The surface this binder covers is a stretch of helices and loops, rich in acidic side chains with tyrosines and other hydrophobic residues set among them. It belongs to a protein annotated as a twin-arginine translocation pathway signal, and the sequence here may be just one domain.

Target: MTNQITRRTILAAAPALACGPSVSMAAPHDPLPAWFEEWKKLQHGVDNEDLEYEDCAATLLDLEEKICTTPPATRLGAIAQLEYAMDDFGDYLFGNIWKDHDRKLFANLLTGLKAGV

Starting design, a 92-residue minibinder: GLKEIRKKLREAAEELKKEVEEIFEKNKGKSFEERDKKAEKAYNRAIEEGFKFIGKMTKSPDIIYYADKKLLKLAGRAFHEEIKKQQKKENQ

This is the structural model for those sequences.
């Protein structure tokens, strides 16, 4: 049996199929949290070898572009963007030199956003 | 394929972590900043070697994009985790 179910699952999660933003969410008009959760699902599936990268590549690239270039409309959207950045490239973008201030700053920003300040 | 690339990248990251630990040990008489700069050179070299390895293993742009990011994540994690460990030792 091939993993063709994987391709259909990825396509069904695409926001364009919902014929509009966040049809499945019933949330205020900020798609960033849903985009990050879908990105996380796909990225972890590829990393764990549960999904084939070639089946997910176009969707992952599209999600990454949208997450990186869409201004957040809500605090939860801003949280999702920052979590994405820390997940996808924080390990090599941050912590580079001086007293770890870049990593500490972004971690503190995330903590503050989650706390509602 | 991609499985072989992933395995080699994980091994390279582990070797980098050990090399950074060795740099700090061999240079105990120097400032933390000096040791950090030496370790950064090893980190940059590991990244360059990893890019070369990936390019030898595949010509698929999609696989290269994924593997390049994976290299950066694994090596970055190995480097920064070891630097954090060494910083704690310095503060104790």
């Amino acid at each position: 049996m091939t993993n063709q179910i994987t391709r259909r699952t990825i396509l069904a999660a695409a926001p364009a199929l919902a014929c509009g933003p966040s049809v499945s969410m019933a949330a205020p008009h900020d798609p960033l949290p849903a985009w990050f959760e879908e990105w996380k699902k796909l990225q972890h599936g590829v990393d764990n070898e549960d999904l084939e990268y070639e089946d997910c590549a176009a969707t992952l690239l599209d999600l990454e572009e949208k997450i990186c270039t869409t201004p957040p409309a809500t605090r939860l959207g801003a949280i999702a963007q920052l979590e994405y950045a820390m997940d996808d490239f924080g390990d090599y973008l941050f912590g580079n030199i001086w007293k770890d201030h870049d990593r500490k700053l972004f971690a503190n920003l995330l903590t503050g956003l989650k706390a509602g300040v | 394929g991609l499985k072989e690339i992933r395995k080699k990248l994980r091994e390279a990251a582990e070797e980098l972590k050990k090399e950074v630990e060795e740099i700090f040990e061999k240079n105990k008489g120097k400032s933390f900043e000096e040791r950090d700069k030496k370790a950064e050179k090893a980190y940059n070299r590991a990244i360059e070697e990893g890019f070369k390895f990936i390019g030898k293993m595949t010509k698929s742009p999609d696989i290269i994009y994924y593997a390049d990011k994976k290299l950066l994540k694994l090596a970055g994690r190995a480097f920064h985790e070891e630097i954090k460990k060494q910083q704690k030792k310095e503060n104790q």

Every structure and binding outcome here is computed, and none has been measured.

The binder starts with helix 3 lying across the site. Its Y65, Y66 and L72 rest on the target's L61, Y53 and Y92, respectively, while its K69, K70 and R77 form salt bridges with target acids. From helix 1, R6 reaches the target's E49. Each design mutates the template, meaning the best binder so far, and is compared with it.

## Positions 63, 75 and 80

Is I63→L with A75→L and H80→Y an upgrade over the starting design? Yes, it is a predicted upgrade, and this design becomes the template.

On helix 3, H80 hydrogen-bonds to the target's N96 and the backbone of D91. Y80 instead lies against the target's I97, D100 and R103 and hydrogen-bonds to D100, while the binder's I83 and K84 also engage I97. Tyrosine plausibly suits this mixed patch by offering both a broad ring and a hydroxyl. Position 63 trades packing on the target's E54 for a graze of Y53, and position 75 has no steady target contact either way. The three mutations arrive together, so they share the credit.

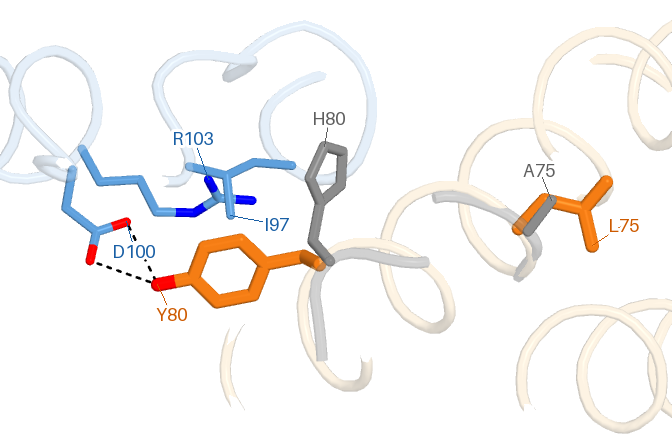
H80→Y and A75→L with the target's I97, D100 and R103, showing old side chains in gray, new ones in orange and target residues in blue. Only one of the repeated predictions is pictured each time, with dashes for its possible hydrogen bonds; the text counts only contacts that most of the models share.

## Position 70

Does K70→L bind better or worse than the template? Neither: predicted binding is about the same, and the template stays.

K70, on helix 3, forms a salt bridge with the target's D47, whereas leucine makes no lasting contact. The binder's K84 also stops packing on the target's I97. Both interactions seem dispensable here, perhaps in the bridge's case because water competes well for exposed charges.

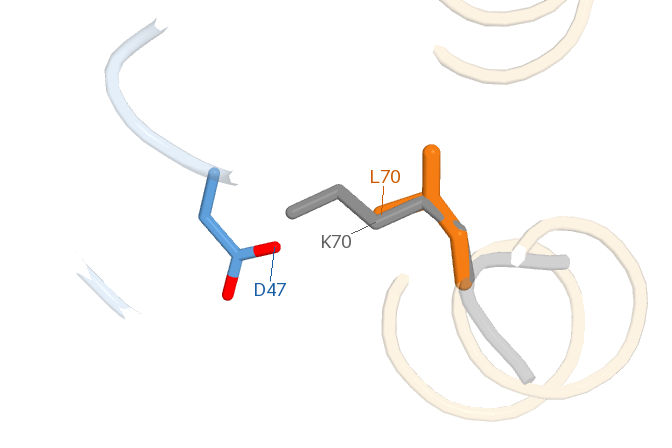
K70→L beside the target's D47.

## Position 53

Would F53→L be a gain or a loss for binding? A predicted loss, so it is dropped.

The binder's residue 53 sits on helix 2 and has no steady target contact as either amino acid. K84 loses its packing on the target's I97, but that also happens with K70→L at no apparent cost. The contacts don't explain this result.

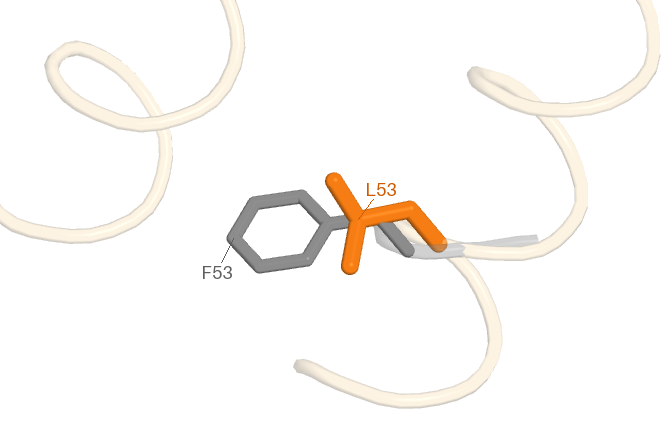
F53→L, with no target residue close enough to draw.

## Position 48

Is E48→D a neutral change? No, it is predicted to be detrimental, and E48 stays.

Neither side chain at this helix 2 position holds a contact with the target. Elsewhere, the binder's K84 loses both its packing on the target's I97 and its hydrogen bond to that residue's backbone. Aspartate favors helices less than glutamate does, so an indirect effect through the fold is possible.

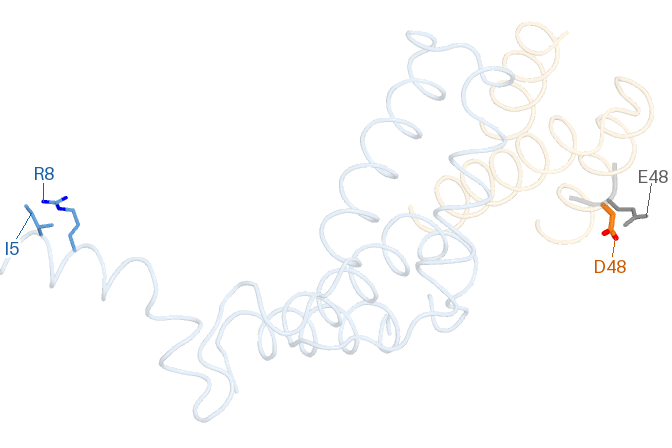
E48→D with the target's I5 and R8.

## Position 80

Is Y80→R expected to keep, gain or lose binding? It is likely to lose a great deal, so the template keeps its tyrosine.

Like Y80, arginine lies against the target's I97 and R103. It also forms salt bridges with D100 and D102 and reaches F94 and the backbone of L93. However, its positive charge sits close to the target's R103, and the binder's K84 lets go of I97. The new bridges may not repay that repulsion and the missing ring.

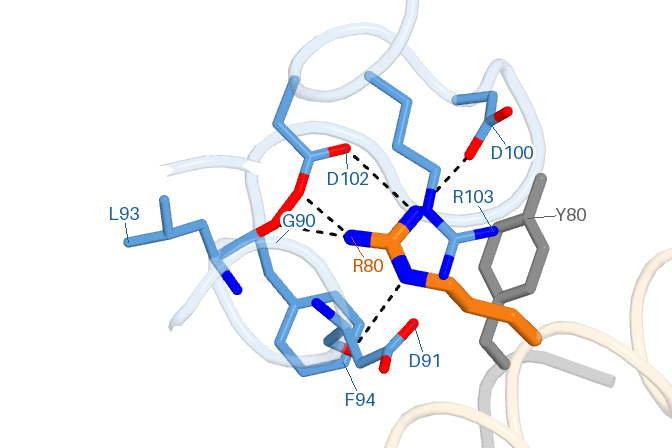
Y80→R among the target's L93, F94, D100, D102 and R103.

## Positions 63 and 66

Is L63→I with Y66→Q an upgrade? No, it is a large predicted downgrade, and neither mutation is kept.

In the template, L63 only brushes the target's Y53, while Y66, a turn along helix 3, packs against V46 and Y53 and hydrogen-bonds to D47. The variant has no reliable modelled position on the target, so its contacts can't be read. Losing the aromatic ring is a reasonable suspect, though the mutations aren't separated.

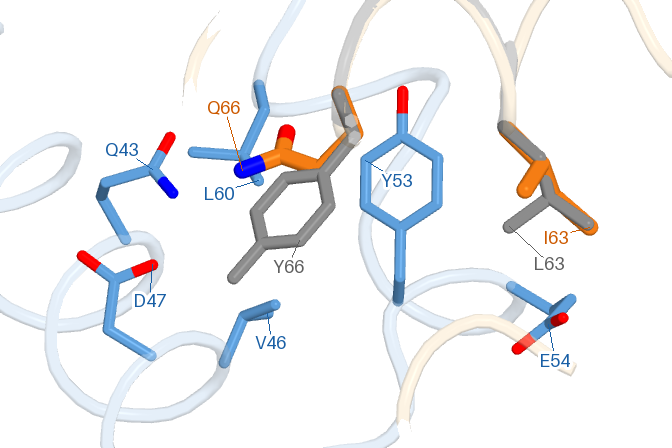
Y66→Q and L63→I with the target's V46, D47, Y53 and E54.

## Positions 66, 69 and 80

Does the variant carrying Y66→E, K69→L and Y80→F bind the target better or worse than the template? Far worse in the prediction, and the template is unchanged.

This variant can't be placed with confidence either, but we can see what helix 3 gives up. Glutamate replaces the ring on the target's V46 and Y53 and brings negative charge toward D47. Leucine cannot make K69's salt bridges with the target's E64 and D88. Phenylalanine lacks the hydroxyl that Y80 can offer the target's D100. Any of these could contribute.

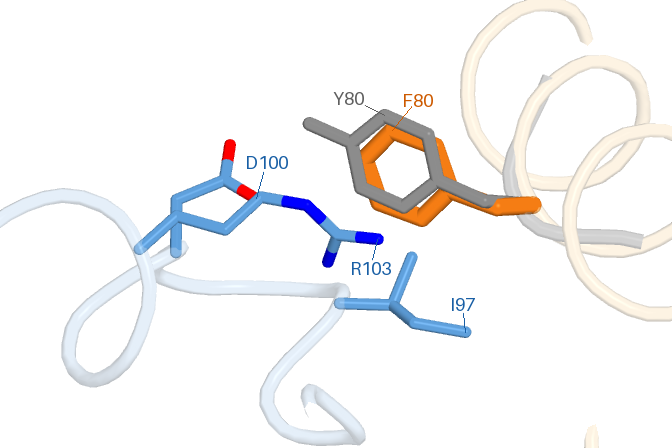
Y80→F, laid onto the template's pose, with the target's I97, D100 and R103.

## Position 2

Would L2→F be a gain or a loss? A large predicted gain, and this design becomes the template.

At the start of helix 1, leucine only skims the target's Y53, whereas phenylalanine packs against it. Along the same helix, K3 gains a salt bridge with the target's E52, and R10 a hydrogen bond to the backbone of D47. Helix 3 adjusts too: D62 loses its backbone hydrogen bond to the target's Y53, and Y66 exchanges the target's V46 and D47 for a hydrogen bond to Q43. This mutation acts alone, and the likely explanation is that ring-against-ring packing seats helix 1 more firmly.

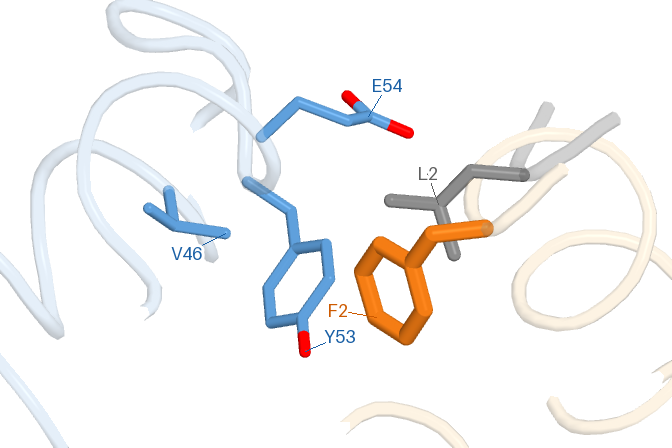
L2→F with the target's V46, Y53 and E54.

## Positions 10, 77 and 84

Is the combination of R10→A, R77→V and K84→Q neutral? No, it is predicted to be highly detrimental and is set aside.

In the template, R10 on helix 1 pairs with the target's E49, while R77 and K84 on helix 3 pair with its D91 and D100. All three replacements are uncharged, and no trustworthy pose emerges. Removing this much positive charge probably suits an acidic surface poorly, though the individual costs are unknown.

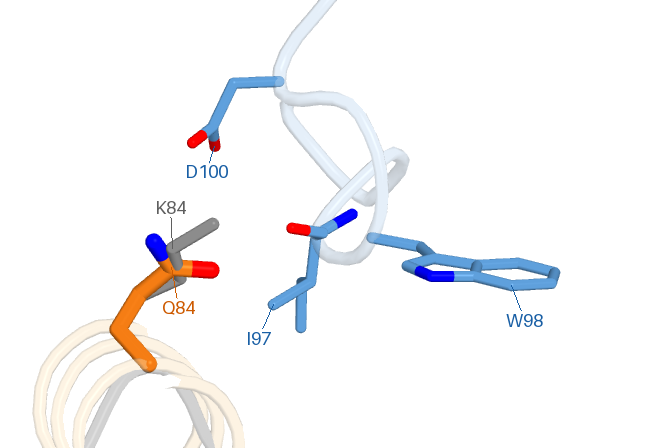
K84→Q, laid onto the template's pose, with the target's I97, W98 and D100.

## Position 80 alongside F2

With F2 in place, should Y80→R keep, gain or lose binding? It is likely to lose heavily again, and Y80 stays.

Arginine once more replaces tyrosine's hydrogen bond with salt bridges to the target's D100 and D102, at the price of a like charge near R103. The binder's K73 gains a bridge to the target's D87, but K84 loses its hydrogen bond to the I97 backbone. On both templates, extra charge pairs seem a poor substitute for tyrosine's fit.

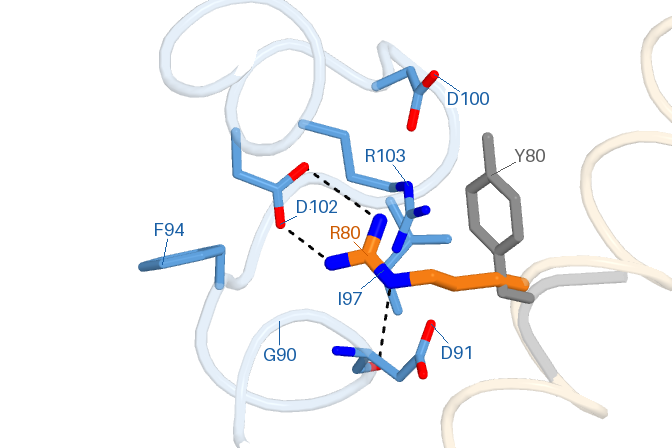
Y80→R among the target's D91, I97, D100, D102 and R103.

## Positions 2, 63 and 80

Is F2→L with L63→I and Y80→H an upgrade? No, it is a steep predicted downgrade, so the template stands.

These mutations restore three starting residues. Positions 2 and 63 go from packing on the target's Y53 to merely grazing it. H80 hydrogen-bonds to the target's D100 and R103 but doesn't cover I97. The binder's Y66 regains the target's V46 and D47, yet K3 and R6 lose their bridges to E52 and E49. Both ends of the interface appear to suffer.

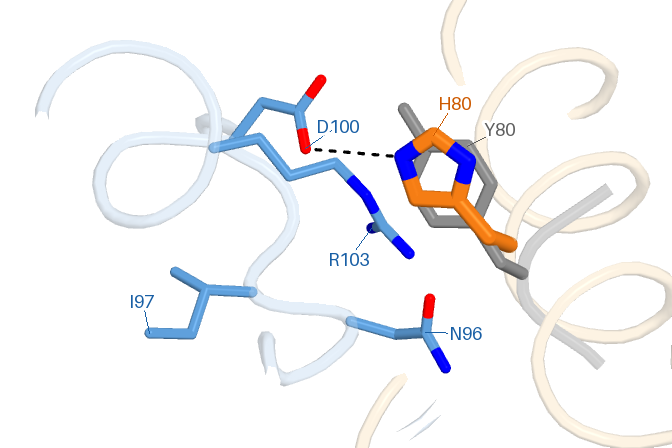
Y80→H with the target's N96, I97, D100 and R103.

## Valine at 63, with changes at 2 and 80

Does F2→L with L63→V and Y80→H bind better or worse? Much worse, by prediction, and none of it carries forward.

Here L2 does still pack on the target's Y53, but the shorter V63 makes only glancing contact with Y53 and E54. H80 reaches the target's R103 and the D91 backbone, leaving I97 and D100. The binder's K3 again loses its bridge to the target's E52. Simply touching Y53 from position 2 seems insufficient to rescue this combination.

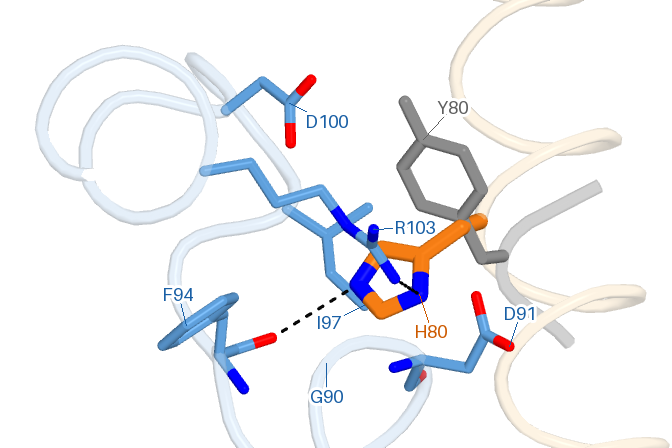
Y80→H with the target's D91, I97, D100 and R103.

## Positions 6, 62 and 80

Would R6→Q, D62→A and Y80→R together be a gain or a loss? A large predicted loss, so all three are discarded.

On helix 1, glutamine reduces R6's salt bridge with the target's E49 to a hydrogen bond. On helix 3, position 62 swaps packing on the target's L61 for a backbone hydrogen bond to Y53. R80 bridges to the target's D100 and D102, while the binder's I83 and K84 lose contacts with I97. Y80→R is costly alone, so this says little about the other two mutations.

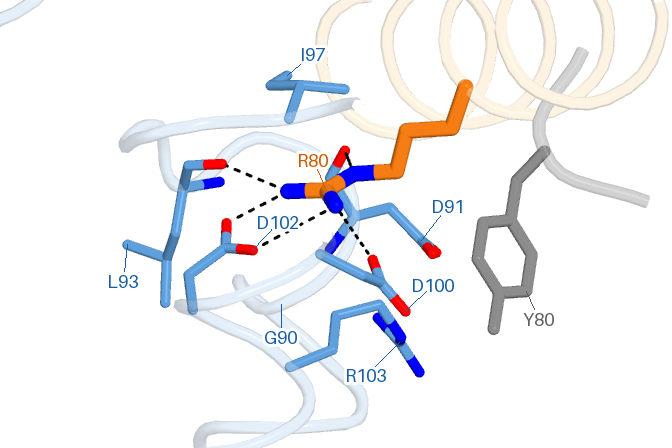
Y80→R among the target's D91, L93, I97, D100, D102 and R103.

## Positions 10 and 32

Is R10→K with F32→A neutral for binding? No, it is predicted to be beneficial, and this design becomes the template.

K10 keeps arginine's salt bridge from helix 1 to the target's E49 but drops the hydrogen bond to the D47 backbone. Position 32, on helix 2, has no steady target contact before or after. The binder's D36 and I83 now pack against the target's W98, although Q87 loses a hydrogen bond to that residue's backbone. Removing a bulky ring may let the binder settle against the tryptophan, but neither mutation is tested alone.

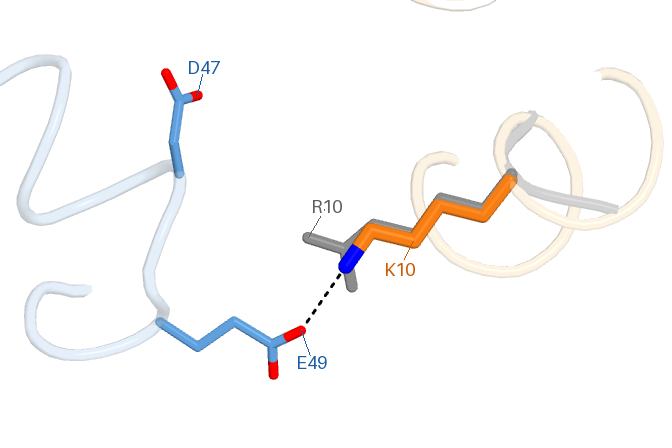
R10→K with the target's D47 and E49.

## Positions 36 and 69

Is D36→S with K69→Q expected to keep, gain or lose binding? It is likely to lose a lot, and the template is retained.

Serine on helix 2 still rests on the target's W98, as aspartate does. On helix 3, glutamine hydrogen-bonds to the target's D88 and Y92 and packs on F89, but forfeits K69's salt bridges with E64 and D88. The binder's Y65 also loses the target's E64. New packing appears elsewhere, on the target's W98 and F94, without making up the difference. The missing charge between two acids is the likelier cause, though it isn't isolated.

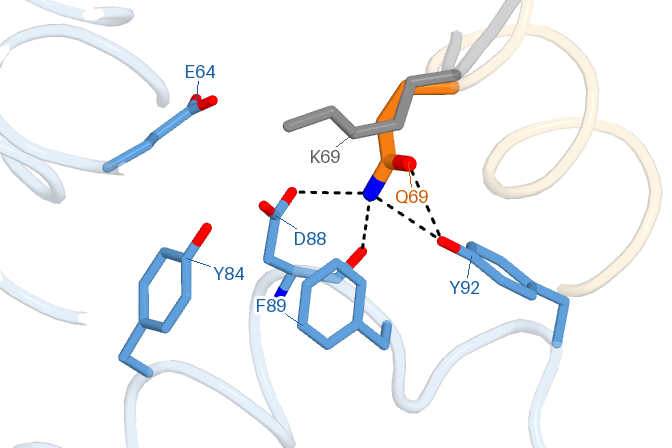
K69→Q among the target's E64, D88, F89 and Y92.

## Position 72

Is L72→G an upgrade? No, it is a major predicted downgrade, and L72 stays.

Leucine, in the middle of helix 3, packs against the target's Y92, which glycine scarcely reaches. The binder shifts on the target, with K69 losing its packing on the target's Y92 and Y65 its packing on E64. Glycine removes a hydrophobic side chain and tends to destabilize helices, and both effects may matter.

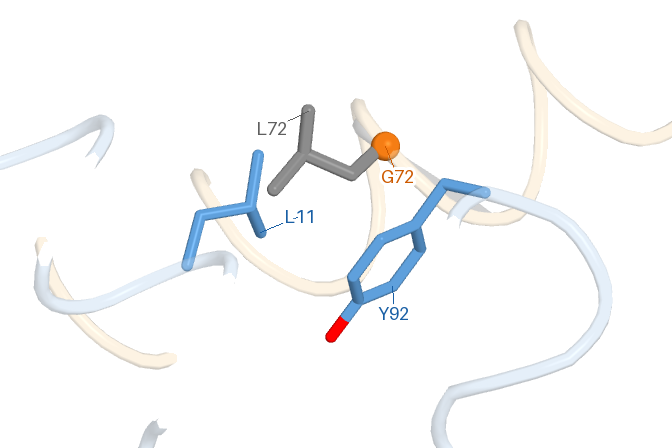
L72→G with the target's L11 and Y92, the old binder laid onto the new pose.

## What this target wants

The best design carries L2→F, R10→K, F32→A, I63→L, A75→L and H80→Y. It has a confidently modelled interface and is predicted to bind far better than the starting design.

Final design: GFKEIRKKLKEAAEELKKEVEEIFEKNKGKSAEERDKKAEKAYNRAIEEGFKFIGKMTKSPDLIYYADKKLLKLLGRAFYEEIKKQQKKENQ

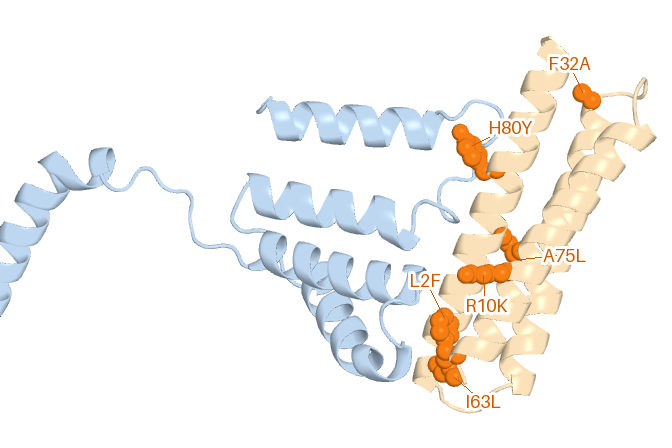
The whole final complex, with the target in pale blue, the binder in pale orange and side chains that differ from the start as orange spheres.

The predictions favor a binder with aromatic rings at both ends of the interface and hydrophobic packing between them. Single mutations give the clearest evidence: phenylalanine at binder position 2 against the target's Y53, leucine at 72 against Y92, and tyrosine at 80 against I97, D100 and R103. The binder's L63 and Y66 add packing on the target's Y53, and I83 covers I97 and W98, though their separate contributions are untested.

Around these contacts, the predictions favor positive side chains facing the target's acids: K3 at E52, R6 and K10 at E49, K69 between E64 and D88, R77 at D91 and K84 at D100. That support is less direct, coming from modelled contacts and combined mutations, and K70's bridge to the target's D47 appears optional.

They disfavor arginine at binder position 80 despite its salt bridges, glycine at 72, and combinations that remove Y66's ring, K69's charge or several positive charges at once. Even conservative changes without a steady target contact deserve care, since F53→L and E48→D on the binder's helix 2 both lower predicted binding.